Side-chain changes in a nanobody modelled against a MarR-type protein

A serine, offering a hydrogen-bonding hydroxyl among leucines, valines and alanines, marks the largely helical site considered here. The target is an HTH marR-type domain-containing protein, and the binder is a 123-residue nanobody (VHH).

Target sequence: MTQPGIDVTRSVGLALKRTVATLRSVMDDVLRPLDLSVSQYACLEQLSQRPGLSAAALARHTFVTRQSAHTLLQGLEERGLLERSPAPPSGRALPLQLTPAGADLLRSASSAVAAVEAQMVSAVDAGRIDQLLADLDAFASALDQSVASGAGAQEELPQ

Starting nanobody: EVQLVESGGGLVQPGGSLRLSCAASGFTLSDYWLSWVRQAPGKGLEWIGVILSKRFTYYNPSLKSLVTISRDNSKNTLYLQMNSLRAEDTATYYCARHGPGFGDFYYGGMDIWGQGTTVTVSS

This is the structural model for those sequences.
Amino acid sequence: MTQPGIDVTRSVGLALKRTVATLRSVMDDVLRPLDLSVSQYACLEQLSQRPGLSAAALARHTFVTRQSAHTLLQGLEERGLLERSPAPPSGRALPLQLTPAGADLLRSASSAVAAVEAQMVSAVDAGRIDQLLADLDAFASALDQSVASGAGAQEELPQ
Amino acid sequence: EVQLVESGGGLVQPGGSLRLSCAASGFTLSDYWLSWVRQAPGKGLEWIGVILSKRFTYYNPSLKSLVTISRDNSKNTLYLQMNSLRAEDTATYYCARHGPGFGDFYYGGMDIWGQGTTVTVSS
């Protein structure tokens, strides 16, 4: 192990990058027969689970820019997978809902994604999955606390 | 005409191995999810597994160690390899194509079926 560089054989960050890249590649492959990208799947899934979702919230939950989210939504609407809500909610909520075809496609896509998830997690003992999830959350929180420890980031208070 | 035709069935001894083929015509296999399903005499349909992409297959957990699904895109053909066959593996074996918007691939959503090929495991 050397200072100042990272030992690539022991880097959690590189391991996460490889895992995410592999997961993305497999998901793109399994969704291709549905003519559906991972980002389009994520949009359908979020809209299905979160009534009243804003464009900003959708972009955050799907890890894309707001402009990309609007482009994805327009494409899904043009395919007949989304439609205008008959009585759109007030506020900043997106005026879109899944069509019956969109809901059916989402169910198919969710089955494929669940199969990919099941195969990935089968690589470790089922009793270790909760701890793995807790550790991944701890990694994210530690990095957020590092940013929050900087000047001006401490005004976020529990309410 | 869209068609699936299974072949490779027959009589095999317990402990033996067998590879079934499913030739597709009228469509490209790689554009669809494809399953193998079997039906033992007097029983209902039992889903064996699905190929979701060239690199990804998913199996009925009870059969996972006994079977391997693969495909050859250049021959537009799906395969089922079965090993360590037992008398209870005697069945008619079908390949099936999943249609668009079909929901849960475990138990439904198949729009095109082959005629089946019969495997008999007997001494």

Numbering runs sequentially along each chain and follows no antibody scheme. In the starting model, the binder's Trp33 (CDR1) and Leu52 and Phe56 (CDR2) cover a nonpolar surface around target Val30 and Ala112. Binder Arg55 forms a salt bridge with target Asp29, and the CDR3 backbone hydrogen-bonds to the serine, target Ser108. Each mutant is made from, and compared with, the best design so far, called the incumbent. All structures and binding effects are computed, and none has been checked by experiment.

(1) F56S+F105W sends computed binding sharply down. In the incumbent, Phe56 lies against target Val26, Val30, Ala115, Val116 and Gln119, while Phe105 in CDR3 rests on target Ser111. The mutant cannot be placed reliably on the target. Serine is probably too small and polar to cover the valines, although the bulkier tryptophan may also contribute.

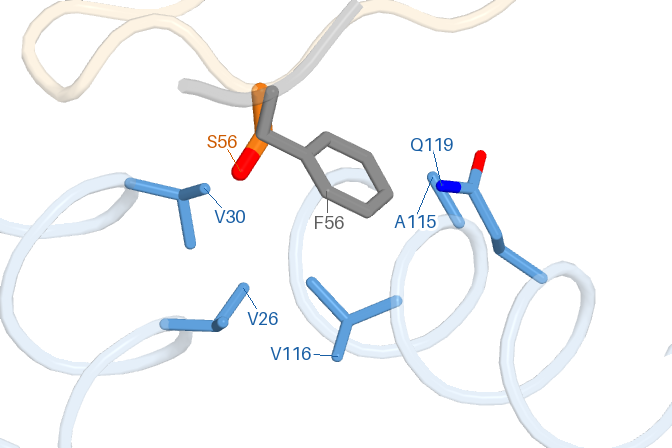
F56S, overlaid on the earlier pose, with the old side chain in gray, the new one in orange and target Val26, Val30, Ala115, Val116 and Gln119 in blue. Only one of the repeated predictions is pictured each time, with dashes for its possible hydrogen bonds; a bond that most other predictions lack is treated as absent in the text.

(2) With W33I+D104I, computed binding falls steeply. The binder's Trp33 hydrogen-bonds to the backbone of target Val30 and contacts target Pro33, Leu34, Ser108 and Ala112, whereas its Asp104 in CDR3 only grazes target Ser111. No dependable complex emerges. Isoleucine has neither the indole's broad face nor its hydrogen-bond donor, a plausible cost at position 33.

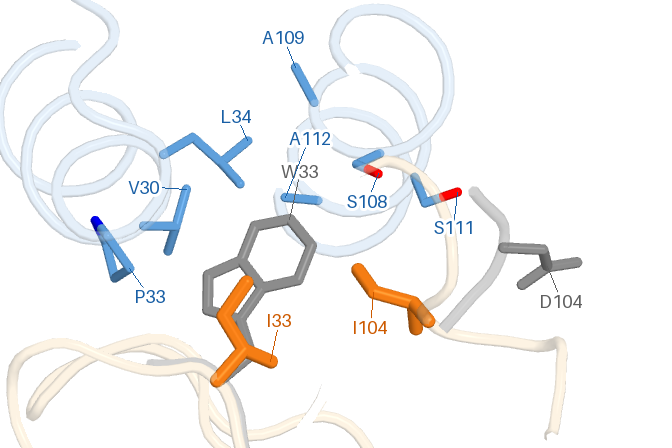
W33I+D104I, overlaid on the earlier pose, near target Val30, Pro33, Leu34, Ser108 and Ser111.

(3) F56H+T57R also takes computed binding far down, leaving the binding mode uncertain. Of these CDR2 neighbours, Thr57 only brushes target Gln119, while Phe56 covers the valine patch. Histidine keeps a ring there, but perhaps too polar a one; the added arginine cannot be excluded as a cause.

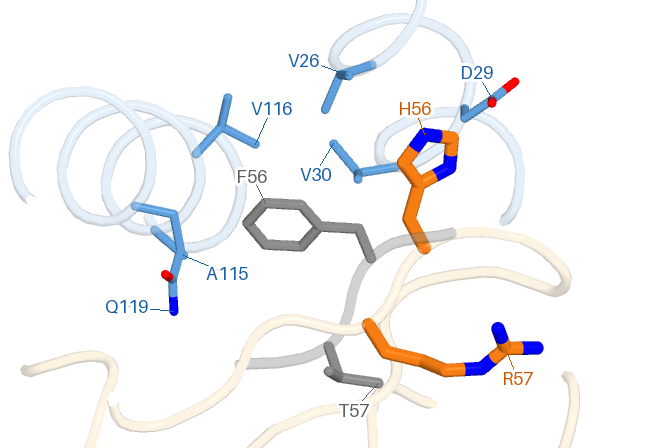
F56H+T57R beside target Val26, Asp29, Val30, Ala115, Val116 and Gln119.

(4) For D104T+F105Y, computed binding drops sharply. Both original CDR3 residues sit by target Ser111, and the mutant has no trustworthy placement. Those sparse contacts do not explain so large a loss.

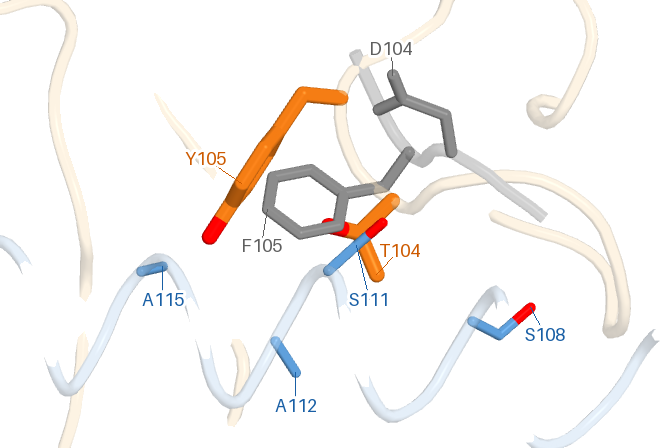
D104T+F105Y beside target Ser108, Ser111, Ala112 and Ala115.

(5) L52W+F105H lowers computed binding greatly. Binder Leu52 fits against target Val30 and Ala112, where tryptophan may be too large, and histidine makes the ring beside target Ser111 more polar. Without a credible model of the mutant complex, either explanation is tentative.

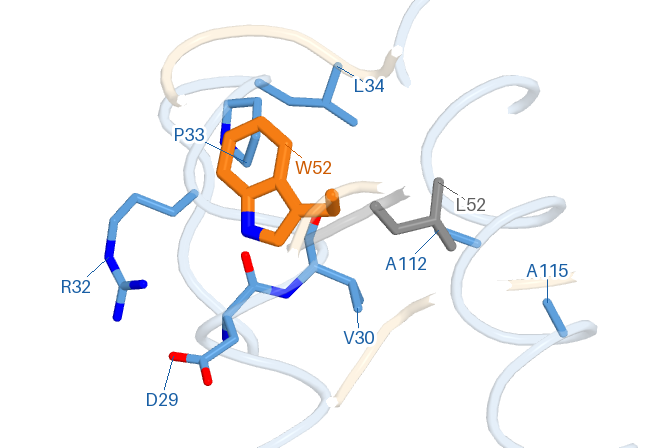
L52W, overlaid on the earlier pose, near target Asp29, Val30, Pro33 and Ala112.

(6) W33Y+Y58L leaves computed binding about level, and the starting design remains the incumbent. Binder Tyr33 keeps the hydrogen bond to the target's Val30 backbone and lies against its Val30, Pro33 and Leu34, though no longer its Ser108 or Ala112. In CDR2, Leu58 meets target Ala115 as the tyrosine does. An aromatic ring bearing a donor thus appears sufficient at position 33.

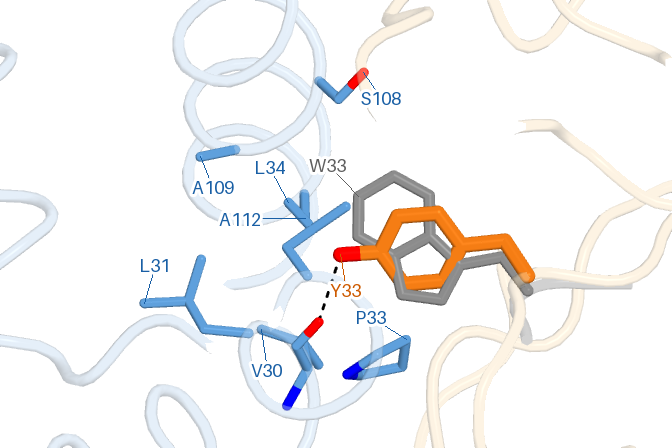
W33Y among target Val30, Pro33, Leu34, Ser108 and Ala112.

(7) With L34N+Y107I, computed binding goes up, and this mutant becomes the incumbent. Neither binder position, 34 in CDR1 or 107 in CDR3, touches the target consistently before or after. Elsewhere, binder Arg55 gains packing against target Ser25 and a hydrogen bond to its backbone, while binder Phe102 loses its backbone bond to target Ser108. An indirect effect on loop shape is possible, but the contacts give no clear explanation.

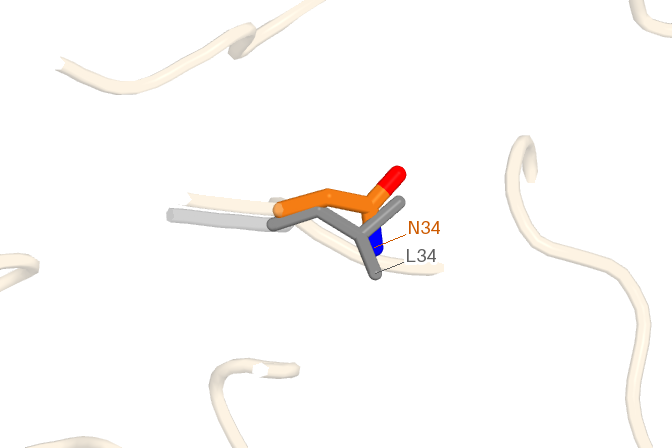
L34N in the binder, with no target residue near enough to be drawn.

(8) T57S+G103D brings computed binding far down, and no reliable complex forms. Binder Thr57 has little contact to lose, but Gly103 in CDR3 hydrogen-bonds through its backbone to target Ser108. That close approach may depend on glycine's small size and flexibility.

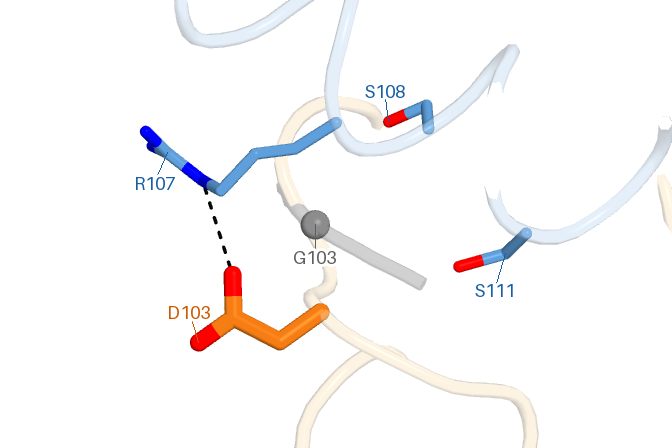
G103D beside target Arg107, Ser108 and Ser111.

(9) Under W33N+F56Q, computed binding plunges. The two binder rings that span the target from Pro33 and Leu34 to Val26 and Val116 become smaller, polar amides. The mutant's position is unresolved, presumably because amides cover this nonpolar surface poorly.

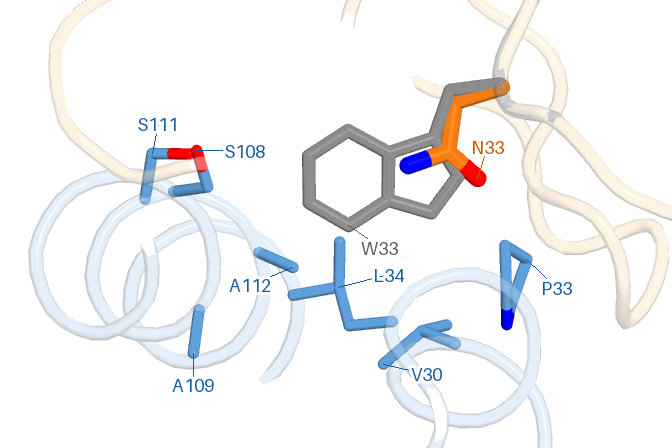
W33N, overlaid on the earlier pose, near target Val30, Pro33, Leu34, Ser108 and Ala112.

(10) S30Q+F105N moves computed binding down. Position 30 in CDR1 skims target Pro33 with either side chain. The incumbent's Phe105, however, now covers target Ser111, Ala112 and Ala115, and Asn105 scarcely reaches the first of these. Binder Tyr106 gains contact with target Ser111, and binder Arg55 loses its packing against target Ser25. Uncovering the two alanines is a likely cost.

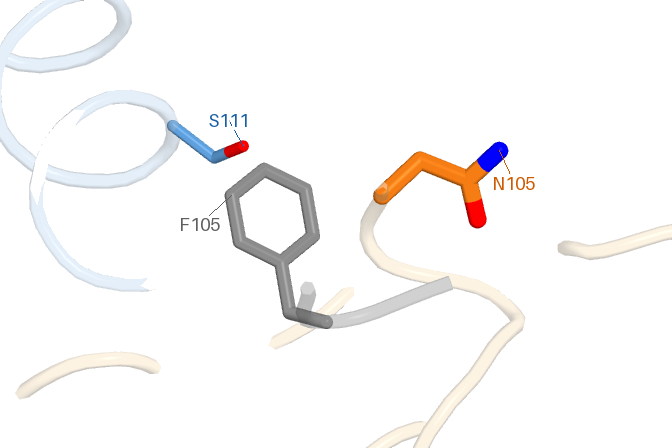
F105N beside target Ser111, with the old binder overlaid on the new pose.

(11) G101Y+F102G raises computed binding, and both CDR3 changes are carried forward. Binder Tyr101 reaches target Ala101, Asp104 and Leu105, while position 102 only grazes target Ser108 with or without its ring. The backbone hydrogen bond from binder Gly101 to that serine is lost, but binder Pro100 now makes one. The pair seems to move an aromatic ring to where it has a surface to cover, outweighing lost contacts of binder Ser53 and Phe105 with target Val30 and Ala115, respectively.

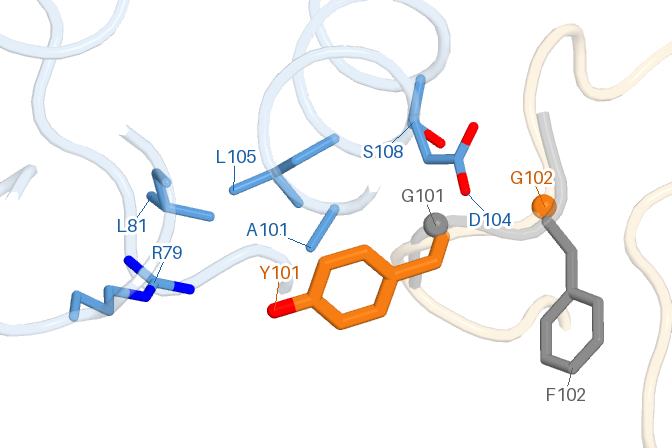
G101Y+F102G near target Arg79, Leu81, Ala101, Asp104, Leu105 and Ser108.

(12) With G99S+D104S, computed binding goes up again, giving a new incumbent. In CDR3, Ser99 lightly touches target Ser108, where glycine has no consistent contact. Binder Ser104 gives up the aspartate's hydrogen bond to target Ser111 and only brushes both target serines. Meanwhile, binder Ser53 regains target Val30, and binder Phe105 gains target Ala112 and Ala115. The benefit may therefore come from better seating of the loops.

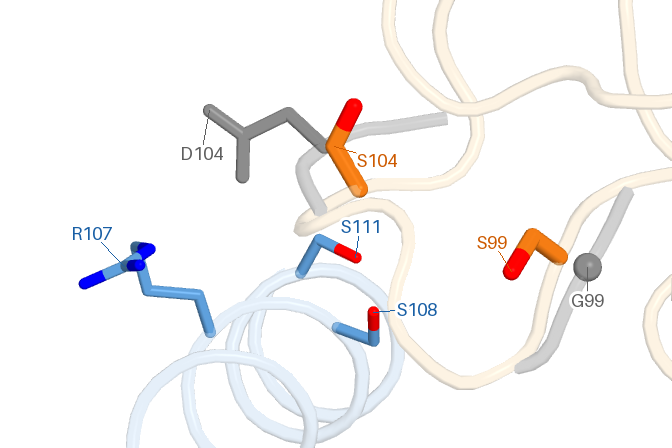
G99S+D104S beside target Arg107, Ser108 and Ser111.

(13) W33N+Y101T drives computed binding sharply down. The nanobody adopts a different pose, in which neither new residue keeps hold of the target. Losing ring contacts around both target Pro33 and target Leu105, along with the bond to target Val30, probably undermines the original arrangement.

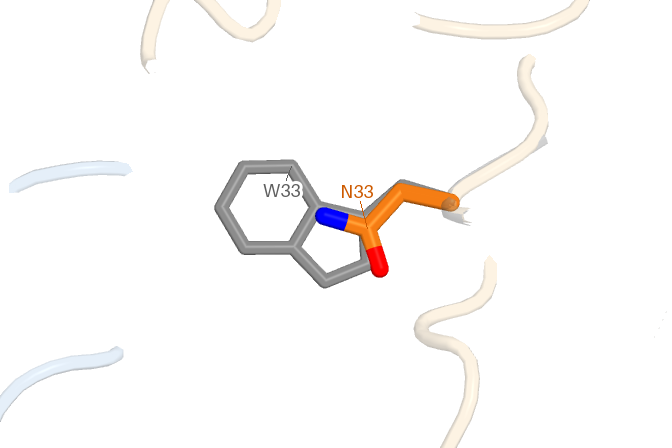
W33N, with the old binder overlaid on the new pose and no target residue near enough to be drawn.

(14) After S53D+P100G, computed binding is far lower, with no convincing placement. Ser53 in CDR2 sits against target Asp29 and Val30, so aspartate there could bring both crowding and charge repulsion. Glycine in place of binder Pro100 may loosen a stretch of backbone that bonds to target Ser108.

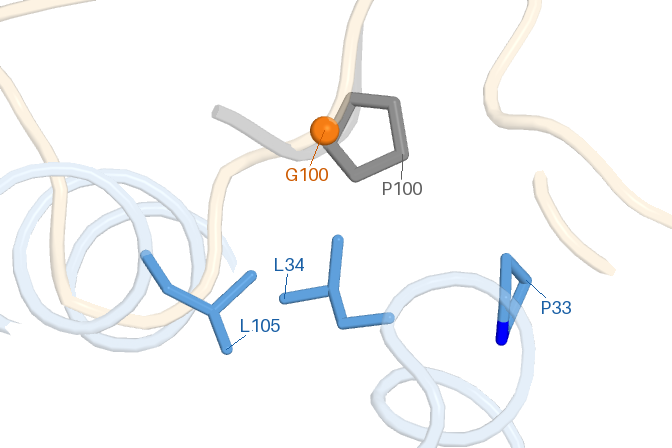
P100G, overlaid on the earlier pose, near target Pro33, Leu34 and Leu105.

(15) S53Y+S104L cuts computed binding steeply. Binder Leu104 gains a backbone hydrogen bond to target Ser111 and lies against it and target Ala112, while binder Tyr58 reaches target Ala118. However, Tyr53 keeps only target Asp29, Leu52 loses target Ala112, and Phe105 loses target Ala112 and Ala115. The larger binder side chains appear to make new contacts at the expense of more valuable ones.

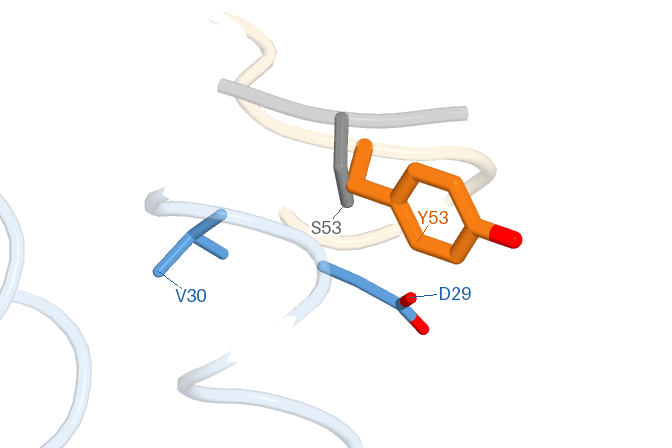
S53Y beside target Asp29 and Val30.

(16) N34L+Y101G restores two starting residues, and computed binding goes down. Binder position 34 still has no lasting target contact. Gly101 recovers its backbone bond to target Ser108, and binder Tyr58 gains target Ala118, but the ring's contacts with target Ala101, Asp104 and Leu105 vanish. This supports a role for Tyr101 without separating it from that of Asn34.

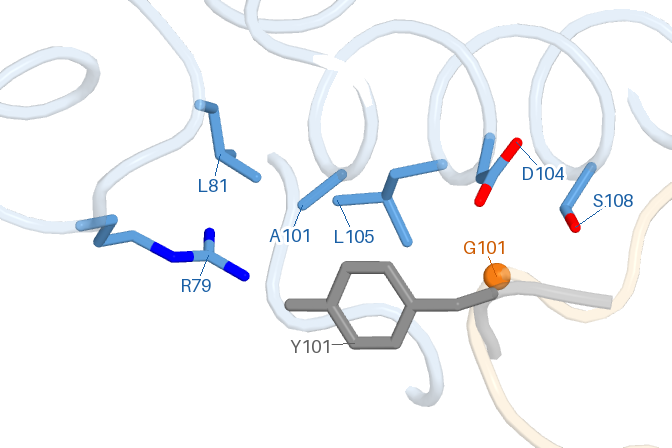
Y101G near target Arg79, Leu81, Ala101, Asp104, Leu105 and Ser108.

(17) For S53N+Y101Q, computed binding goes far down. New hydrogen bonds join binder Asn53 to target Asp29 and the backbone of binder Gly103 to that of target Asp104, and binder Trp33 adds packing against target Val30. Yet the binder's Gln101 hardly touches the tyrosine's patch, its Phe56 leaves target Val30 and Ala115, and its Pro100 loses the bond to target Ser108. The added polar bonds apparently cannot repay the lost ring contacts.

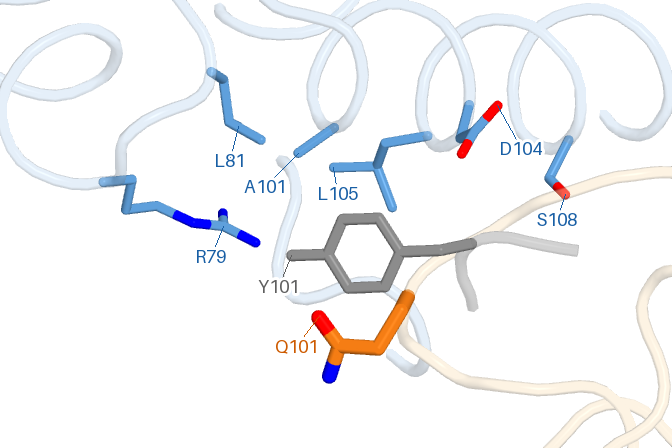
Y101Q near target Arg79, Leu81, Ala101, Asp104, Leu105 and Ser108.

(18) P100F+G103N lowers computed binding. Binder Phe100 keeps the backbone bond to target Ser108 and adds contacts with target Pro33 and Leu34, while binder Tyr58 reaches target Ala118. Asn103, however, loses the glycine's bond to target Ser108 and merely grazes target Arg107. As in mutant 8, replacing Gly103 is a plausible cause, though neither mutant isolates it.

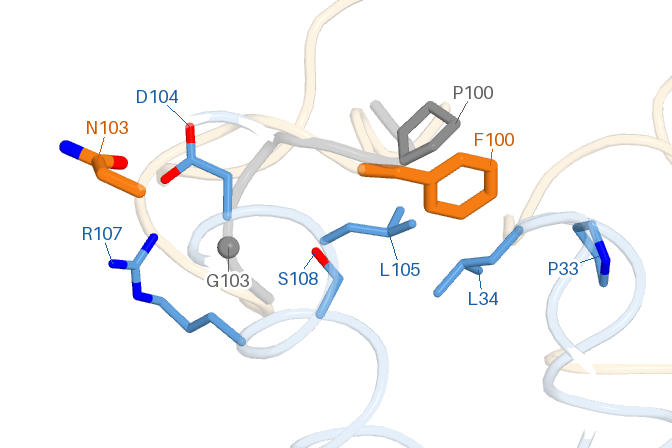
P100F+G103N near target Pro33, Leu34, Asp104, Leu105, Arg107 and Ser108.

The best design overall is mutant 12, which carries L34N+G99S+G101Y+F102G+D104S+Y107I. Its computed binding is far above that of the start, and its interface is predicted with confidence.

Final nanobody: EVQLVESGGGLVQPGGSLRLSCAASGFTLSDYWNSWVRQAPGKGLEWIGVILSKRFTYYNPSLKSLVTISRDNSKNTLYLQMNSLRAEDTATYYCARHSPYGGSFYIGGMDIWGQGTTVTVSS

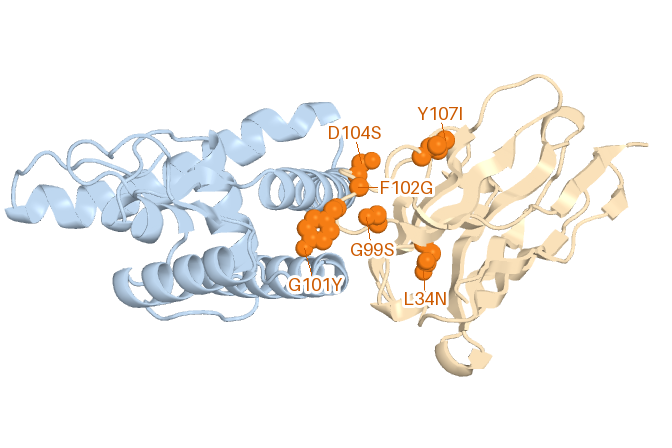
The whole final complex, with the target in pale blue, the binder in pale orange and side chains that differ from the start as orange spheres.

Because every mutant carries two changes, preferences at single positions are inferences. The predictions favor aromatic cover for the target's nonpolar helical surface. Binder position 33 suits tryptophan or tyrosine, which can lie on target Pro33 and Leu34 while bonding to the Val30 backbone. Phenylalanine suits position 56 over the target's valines and position 105 over its Ser111, Ala112 and Ala115, and tyrosine at 101 extends the interface to target Leu105. Leucine at 52 and tyrosine or leucine at 58 complete the cover.

Between these larger residues, the predictions favor serine at binder positions 53 and 104, with Pro100 and Gly103 presenting backbone to target Ser108. They disfavor smaller or more polar replacements for the rings at 56, 101 and 105, nonaromatic residues at 33, and added bulk at 52, 53, 103, 104 or 105, even where the new side chain makes a contact of its own.